The surface this binder covers on its target, a DUF2795 domain-containing protein from Pseudomonadota, is formed mainly by two helical stretches. They present a patch of methionine, valine, alanine and leucine, bordered by charged and polar side chains. All structures and outcomes here are computed predictions rather than laboratory measurements.

Target sequence: MSQHPAHSQDQRHEDEPRMDEVAQALKGAEYPMGKEKLIALAQRNGANGEVLALLQKMRDHKYDSDAAVLREASRAE

Starting minibinder, 94 residues: GAEELRRRYRELFPNPSPVDRELGRRMLEVFREAEARLAGEGEIRGISREEFAALAIDELEEYKRRKEAGEDEERAARSAYYTLLMLYYLYVLN

Here is the predicted structure of the unmutated complex.
Amino acid sequence: MSQHPAHSQDQRHEDEPRMDEVAQALKGAEYPMGKEKLIALAQRNGANGEVLALLQKMRDHKYDSDAAVLREASRAE
Amino acid sequence: GAEELRRRYRELFPNPSPVDRELGRRMLEVFREAEARLAGEGEIRGISREEFAALAIDELEEYKRRKEAGEDEERAARSAYYTLLMLYYLYVLN
């Protein structure tokens, strides 16, 4: 009758995108930073195709902070 | 810390909708997890509890601006929560 707690914790995030992968893609960003340079950074950080596709959906804009990029990425979902 | 986040939440939402309340609850959950991890590792991770609280407050303020501008309330709330969660992964969990 016991459910493993780790499995239950995994289920609590089923509706969320792969947030750790998006966050990892932005490590080392130096703002202000345009979309093209952010995508190049993500590629250098090893971002997978799903993360890169998400970043490609962002507006072509010069971003001022990690929060600004992540807000735009969360809108593109 | 958490006290500042709760205080700002009450200022922004004096008569909170069900969506406001759920967002506040979920953000406090993320903040509580961040607090626990930063207590012994704040310098290593490059962000303090106070700085993370400020980020959470910024996302609450952005959510309010978006719904006041006419965006769907649930969509705006989801975006604010995901943004904070990604910031948590970026700055707290690395």

The binder's fourth helix lies across target Met19, Val22, Ala23, Ala67 and Leu70, while its third helix meets target Arg71 and Arg75. Each design is made from and compared with the baseline, the best design so far, which is initially the starting sequence.

Changing Thr83 to Ile, in the fourth helix, leaves a far weaker predicted binder. Thr83 rests against target Leu70 and Arg71 and hydrogen bonds to target Ser74. Isoleucine is similarly branched but larger and without a hydroxyl, so crowding or the lost bond may explain why no reliable complex emerges.

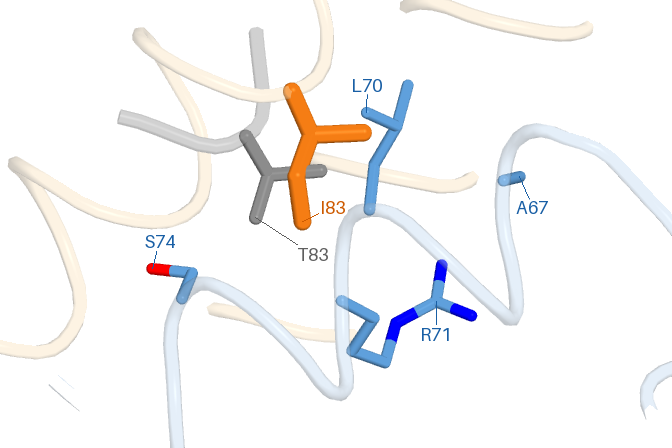
Thr83 to Ile beside target Leu70, Arg71 and Ser74, with the old side chain gray, the new one orange and target residues blue. In every panel, a dashed line is a polar contact in that particular model; a bond that most other predictions lack is treated as absent in the text.

Following Arg26 to Tyr in the second helix and Tyr91 to Gln in the fourth, the modelled complex is less stable. Tyr26 touches target His4, where arginine had no steady partner, and the binder shifts. Gln91 keeps the hydrogen bond to target Asp66 but loses the ring's packing, a plausible cost that cannot be separated from the other change.

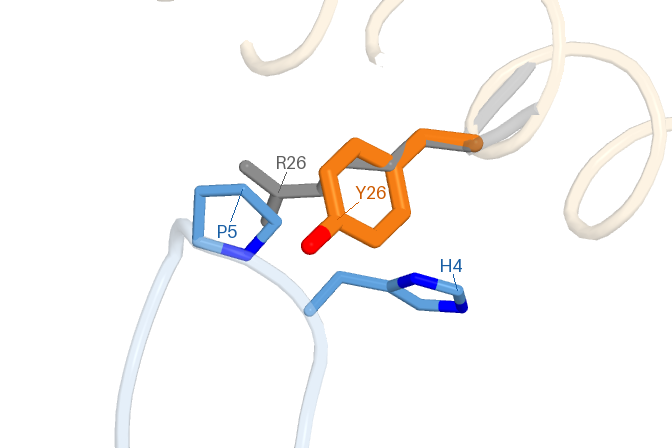
Arg26 to Tyr near target His4 and Pro5, with the old binder laid onto the new pose.

The design with Asp58 to Trp in the third helix and Leu90 to Trp in the fourth is predicted to lower affinity sharply. Asp58 only grazes target Arg71, whereas Leu90 nestles among target Ala23, Lys27 and Asp66. The binder can no longer be placed with confidence. Bulk at position 90 is a likely cause, though either tryptophan could contribute.

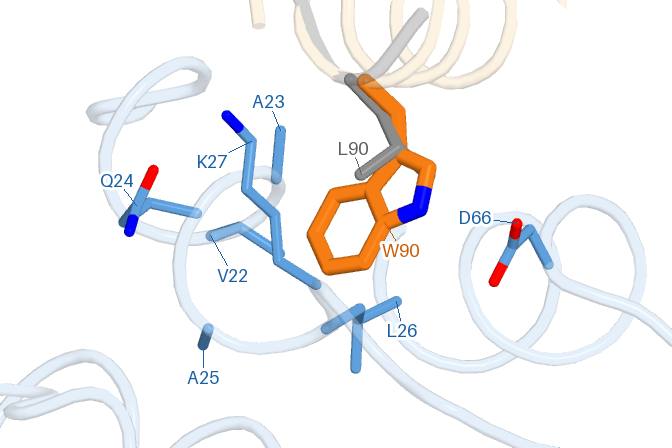
Leu90 to Trp near target Ala23, Lys27 and Asp66, overlaid on the baseline pose.

Thr83 to Glu with Met86 to Arg, both in the fourth helix, makes the binder much weaker in prediction. Both original residues touch target Leu70, and Met86 also reaches target Met19 and Val22. No dependable pose results, probably because burying charges against this nonpolar patch is costly.

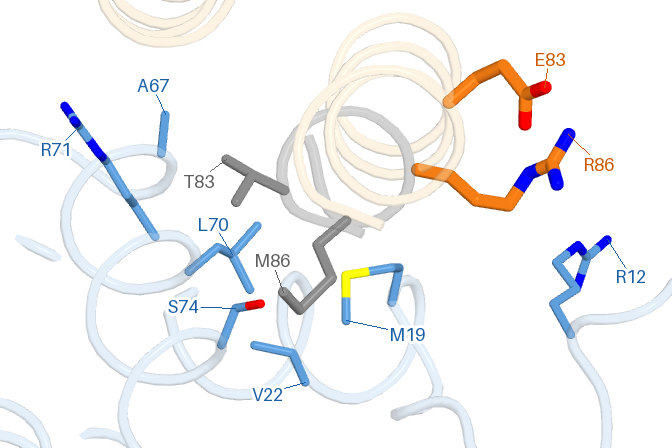
Thr83 to Glu and Met86 to Arg with target Met19, Val22, Leu70 and Ser74.

After Glu59 to Gln, in the third helix, the computed complex is far less stable. Glu59 lies against target Arg71 and forms a salt bridge with it. Glutamine has nearly the same shape but is neutral, so the loss of a well-defined pose suggests that the charge matters.

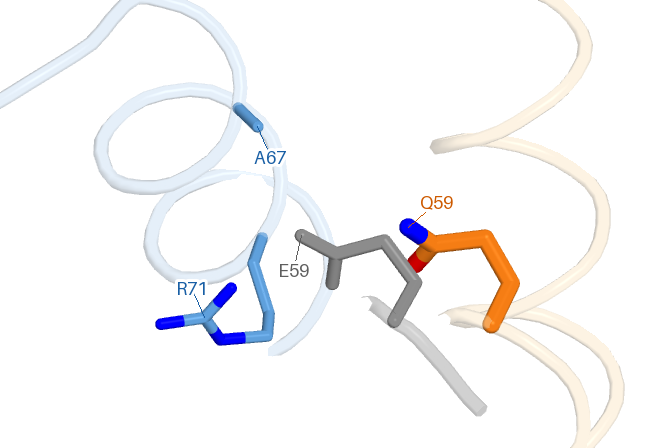
Glu59 to Gln beside target Ala67 and Arg71.

Tyr91 to Phe is predicted to be strongly affinity-lowering. The tyrosine both contacts target Asp66 and hydrogen bonds to it. Removing only the hydroxyl leaves the binder's placement uncertain, which points to that bond as an anchor.

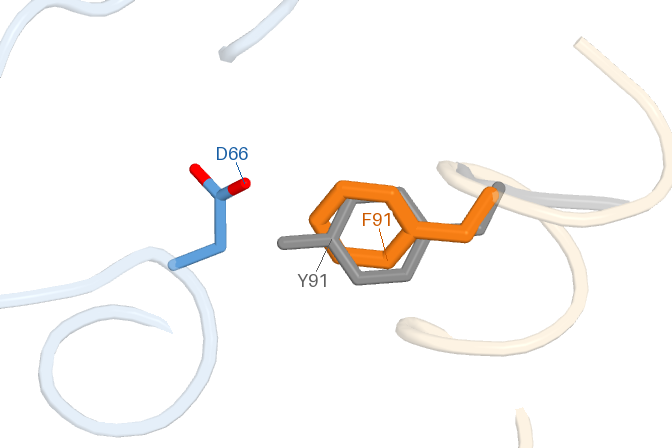
Tyr91 to Phe beside target Asp66, overlaid on the baseline pose.

Leu90 to Phe on its own yields a binder expected to be far weaker. With no trustworthy pose to inspect, the likely reading is that the space among target Ala23, Lys27 and Asp66 fits leucine but not a broad, rigid ring, consistent with the tryptophan design.

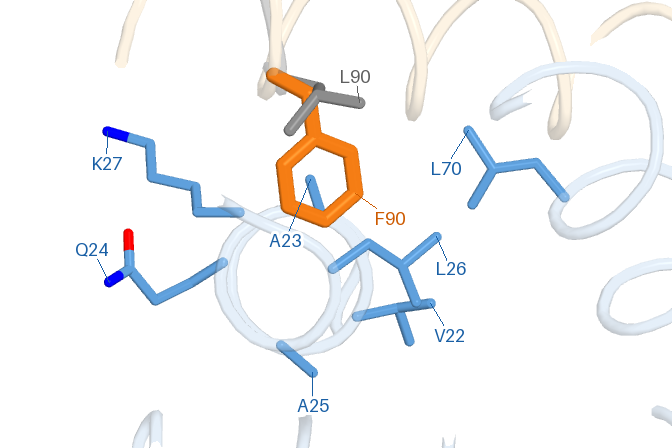
Leu90 to Phe near target Ala23, Lys27 and Leu70, overlaid on the baseline pose.

Following Tyr89 to Leu together with Leu90 to Phe, the modelled complex is much less stable. The fourth helix gives up the ring covering target Met19 and Asp20, and no convincing pose remains. Since Phe90 alone does comparable harm, this says little about leucine at 89.

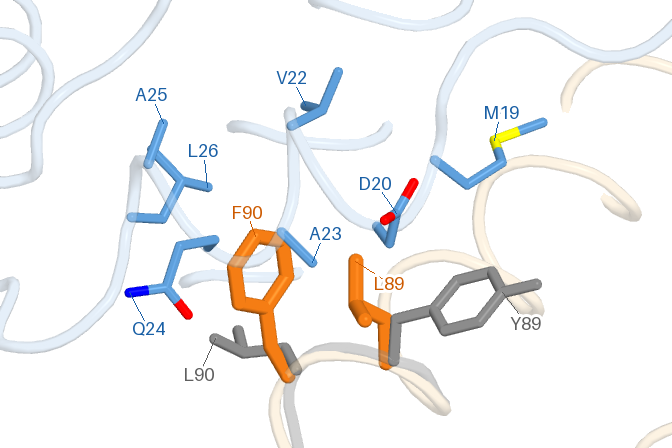
Tyr89 to Leu and Leu90 to Phe near target Met19, Asp20 and Ala23, overlaid on the baseline pose.

Tyr89 to Phe is computed to enhance affinity, and this design becomes the baseline. Phenylalanine covers target Met19 and Asp20 just as tyrosine does, so the contacts do not explain the gain. Possibly a hydroxyl with no hydrogen bond to the target is costly to take out of water.

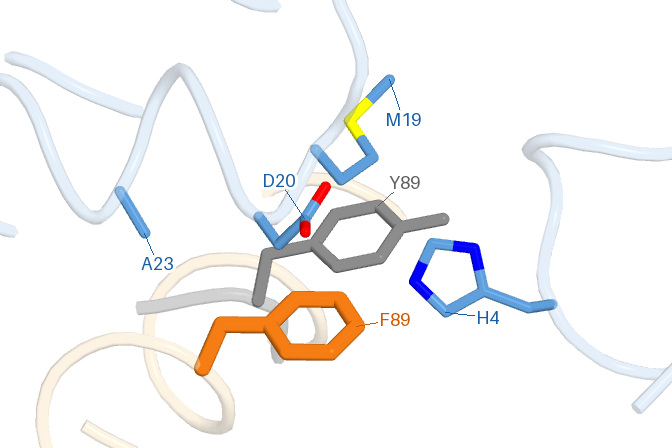
Tyr89 to Phe with target Met19, Asp20 and Ala23.

Ser79 to Asp, in the fourth helix, gives a stronger predicted binder and joins Phe89 in the baseline. Aspartate keeps serine's hydrogen bond to target Ser74 and adds packing against target Ser74 and Arg75, although binder Thr83 loses its own bond to that serine. A negative charge near the target's arginine may also help.

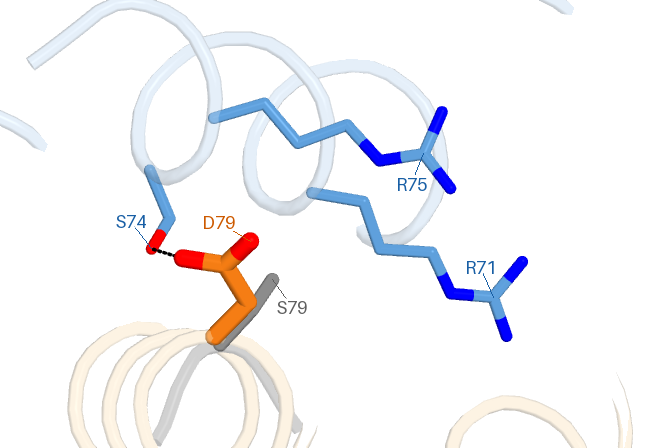
Ser79 to Asp beside target Arg71, Ser74 and Arg75.

With Met86 to Arg alone, the predicted complex is far less stable. Methionine's flexible, nonpolar chain fits against target Met19, Val22 and Leu70, while the arginine design finds no reliable placement. The change is damaging even without Glu83, presumably because it brings charge into the hydrophobic centre.

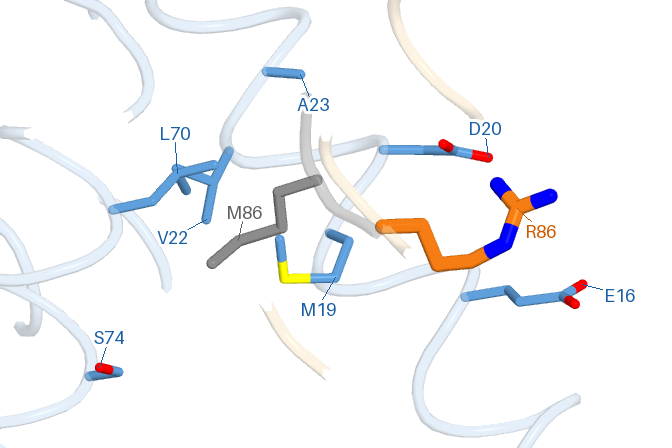
Met86 to Arg among target Met19, Val22 and Leu70.

Asp79 to Tyr is modelled as greatly reducing affinity. It replaces the compact acid that meets target Ser74 and Arg75 with a large neutral ring, and the pose becomes uncertain. Since neutral serine supports a complex here, size seems a likelier cause than lost charge alone.

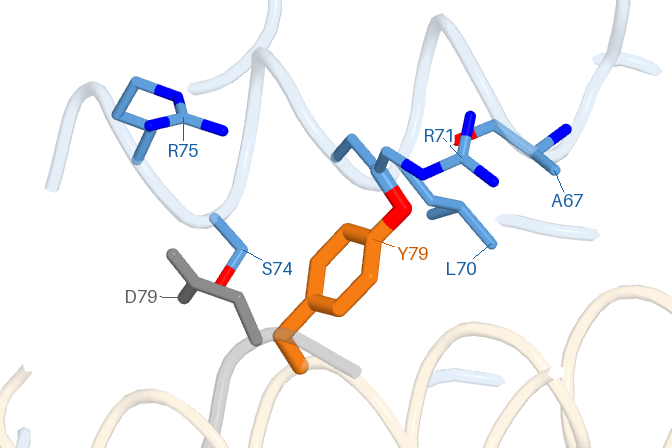
Asp79 to Tyr near target Arg71, Ser74 and Arg75.

Tyr91 to Phe, now on the baseline carrying Asp79 and Phe89, again leaves a far weaker predicted binder with no dependable pose. The gains elsewhere apparently cannot replace the hydrogen bond to target Asp66. The same substitution thus has opposite effects at 89 and 91, and only at 91 does the hydroxyl bond to the target.

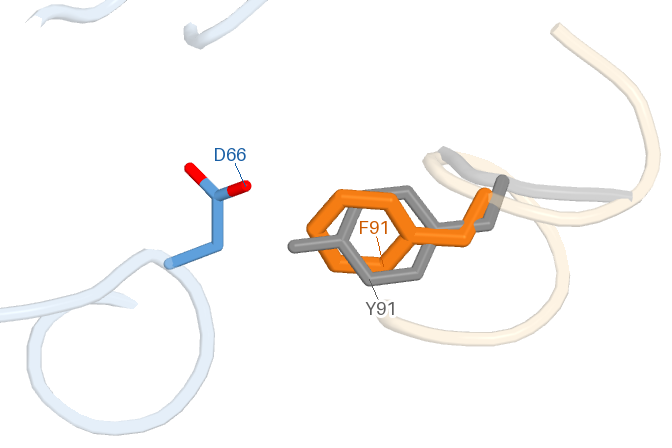
Tyr91 to Phe and target Asp66, overlaid on the baseline pose.

Following Tyr82 to Arg and Leu85 to Val, both in the fourth helix, the computed complex is more stable, and both enter the baseline. Arg82 keeps tyrosine's contact with target Met19 and adds a salt bridge to target Glu77. Val85 still touches target Met19 but no longer target Pro5. The hydrogen bond to target Ser74 also passes from binder Asp79 back to Thr83. The salt bridge is a plausible source of the gain, but neither change is tested alone.

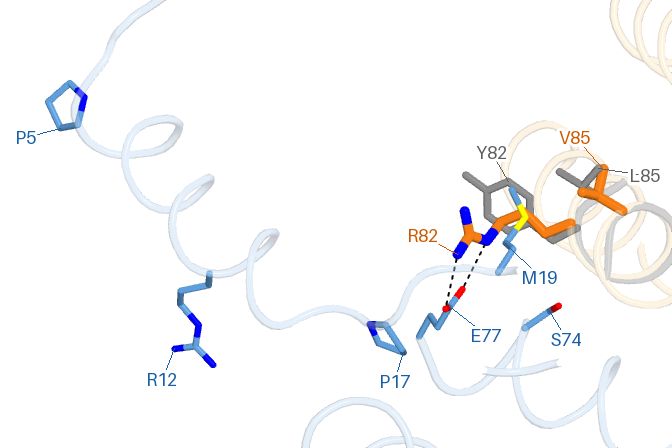
Tyr82 to Arg and Leu85 to Val with target Pro5, Met19 and Glu77.

Leu55 to Phe, in the third helix, is predicted to lower affinity. Neither side chain touches the target consistently, yet binder Leu87 loses its contact with target Asp66. The larger ring may disturb the interface indirectly, through the binder's own packing.

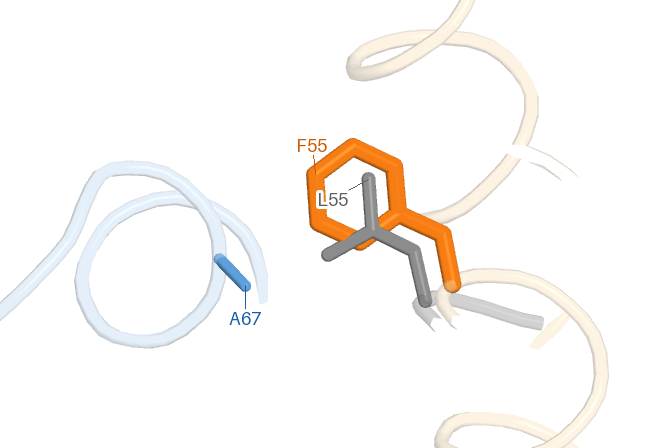
Leu55 to Phe with target Ala67.

Phe89 to Glu leaves a binder computed to be much weaker. Glutamate still touches target Asp20 but loses the ring's contact with target Met19. Giving up nonpolar packing and placing two acids together probably both count against it.

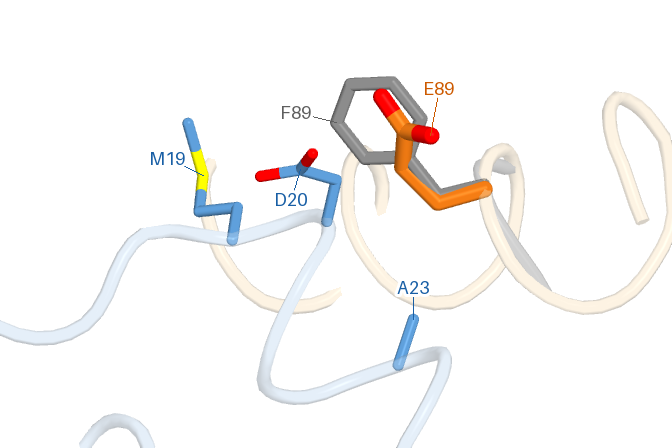
Phe89 to Glu beside target Met19, Asp20 and Ala23.

After Val85 to Met, the modelled complex is about equally stable, and the baseline keeps valine. Both side chains touch target Met19, and the longer one finds no additional partner.

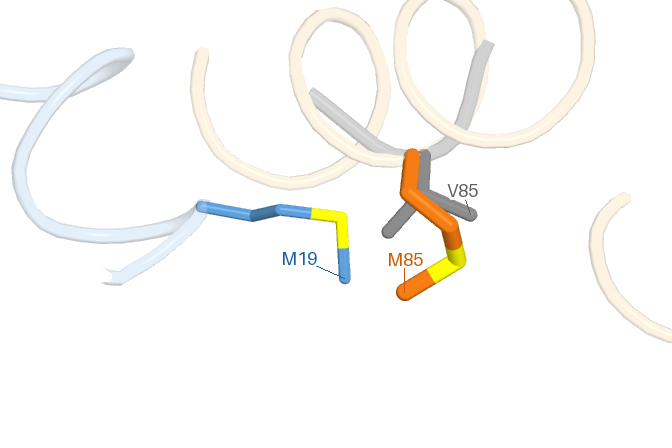
Val85 to Met beside target Met19.

Glu62 to Asn, in the third helix, is expected to roughly preserve affinity, so the baseline stands. Both residues lie against target Arg71. Unlike binder Glu59, Glu62 forms no salt bridge with it, which may be why this charge is dispensable.

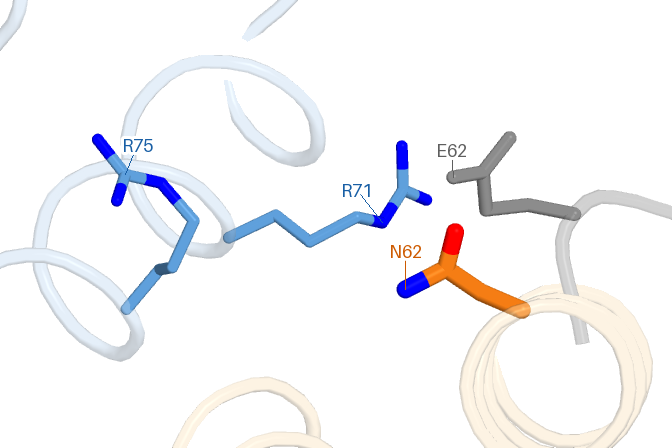
Glu62 to Asn near target Arg71 and Arg75.

The best design overall carries Ser79 to Asp, Tyr82 to Arg, Leu85 to Val and Tyr89 to Phe. It is predicted to bind far better than the start, with a confidently modelled interface.

Final sequence: GAEELRRRYRELFPNPSPVDRELGRRMLEVFREAEARLAGEGEIRGISREEFAALAIDELEEYKRRKEAGEDEERAARDAYRTLVMLYFLYVLN

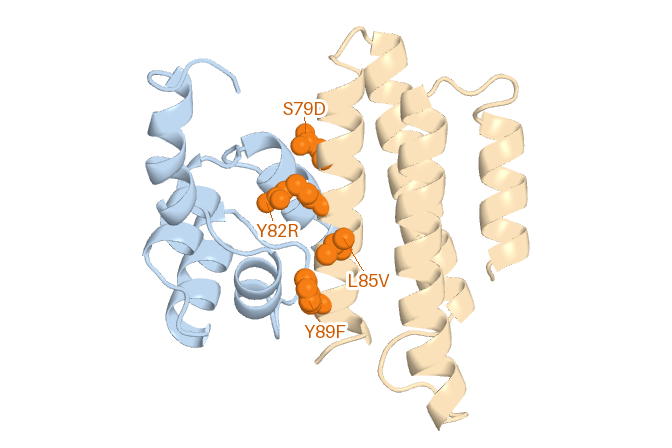
The whole final complex, with the target pale blue, the binder pale orange and side chains that differ from the start as orange spheres.

The predictions favor a binder helix with a closely fitted nonpolar face: Met86 against target Met19, Val22 and Leu70, Leu90 beside target Ala23 and Lys27, and Phe89 over target Met19 and Asp20. Binder Leu87, never varied, completes this face at target Ala67 and Leu70. Around it they favor specific polar partners: Tyr91 for target Asp66, Thr83 for target Ser74, Glu59 for target Arg71, and a compact Asp79 beside target Ser74. Binder Arg82, introduced together with Val85, reaches target Glu77. There is some latitude at binder position 85, which accepts valine or methionine, and at 62, which accepts glutamate or asparagine. The changes to avoid in the binder are arginine at 86, an acid at 89, aromatic bulk at 55, 79 or 90, and removal of the charge at 59 or the hydroxyl at 83 or 91.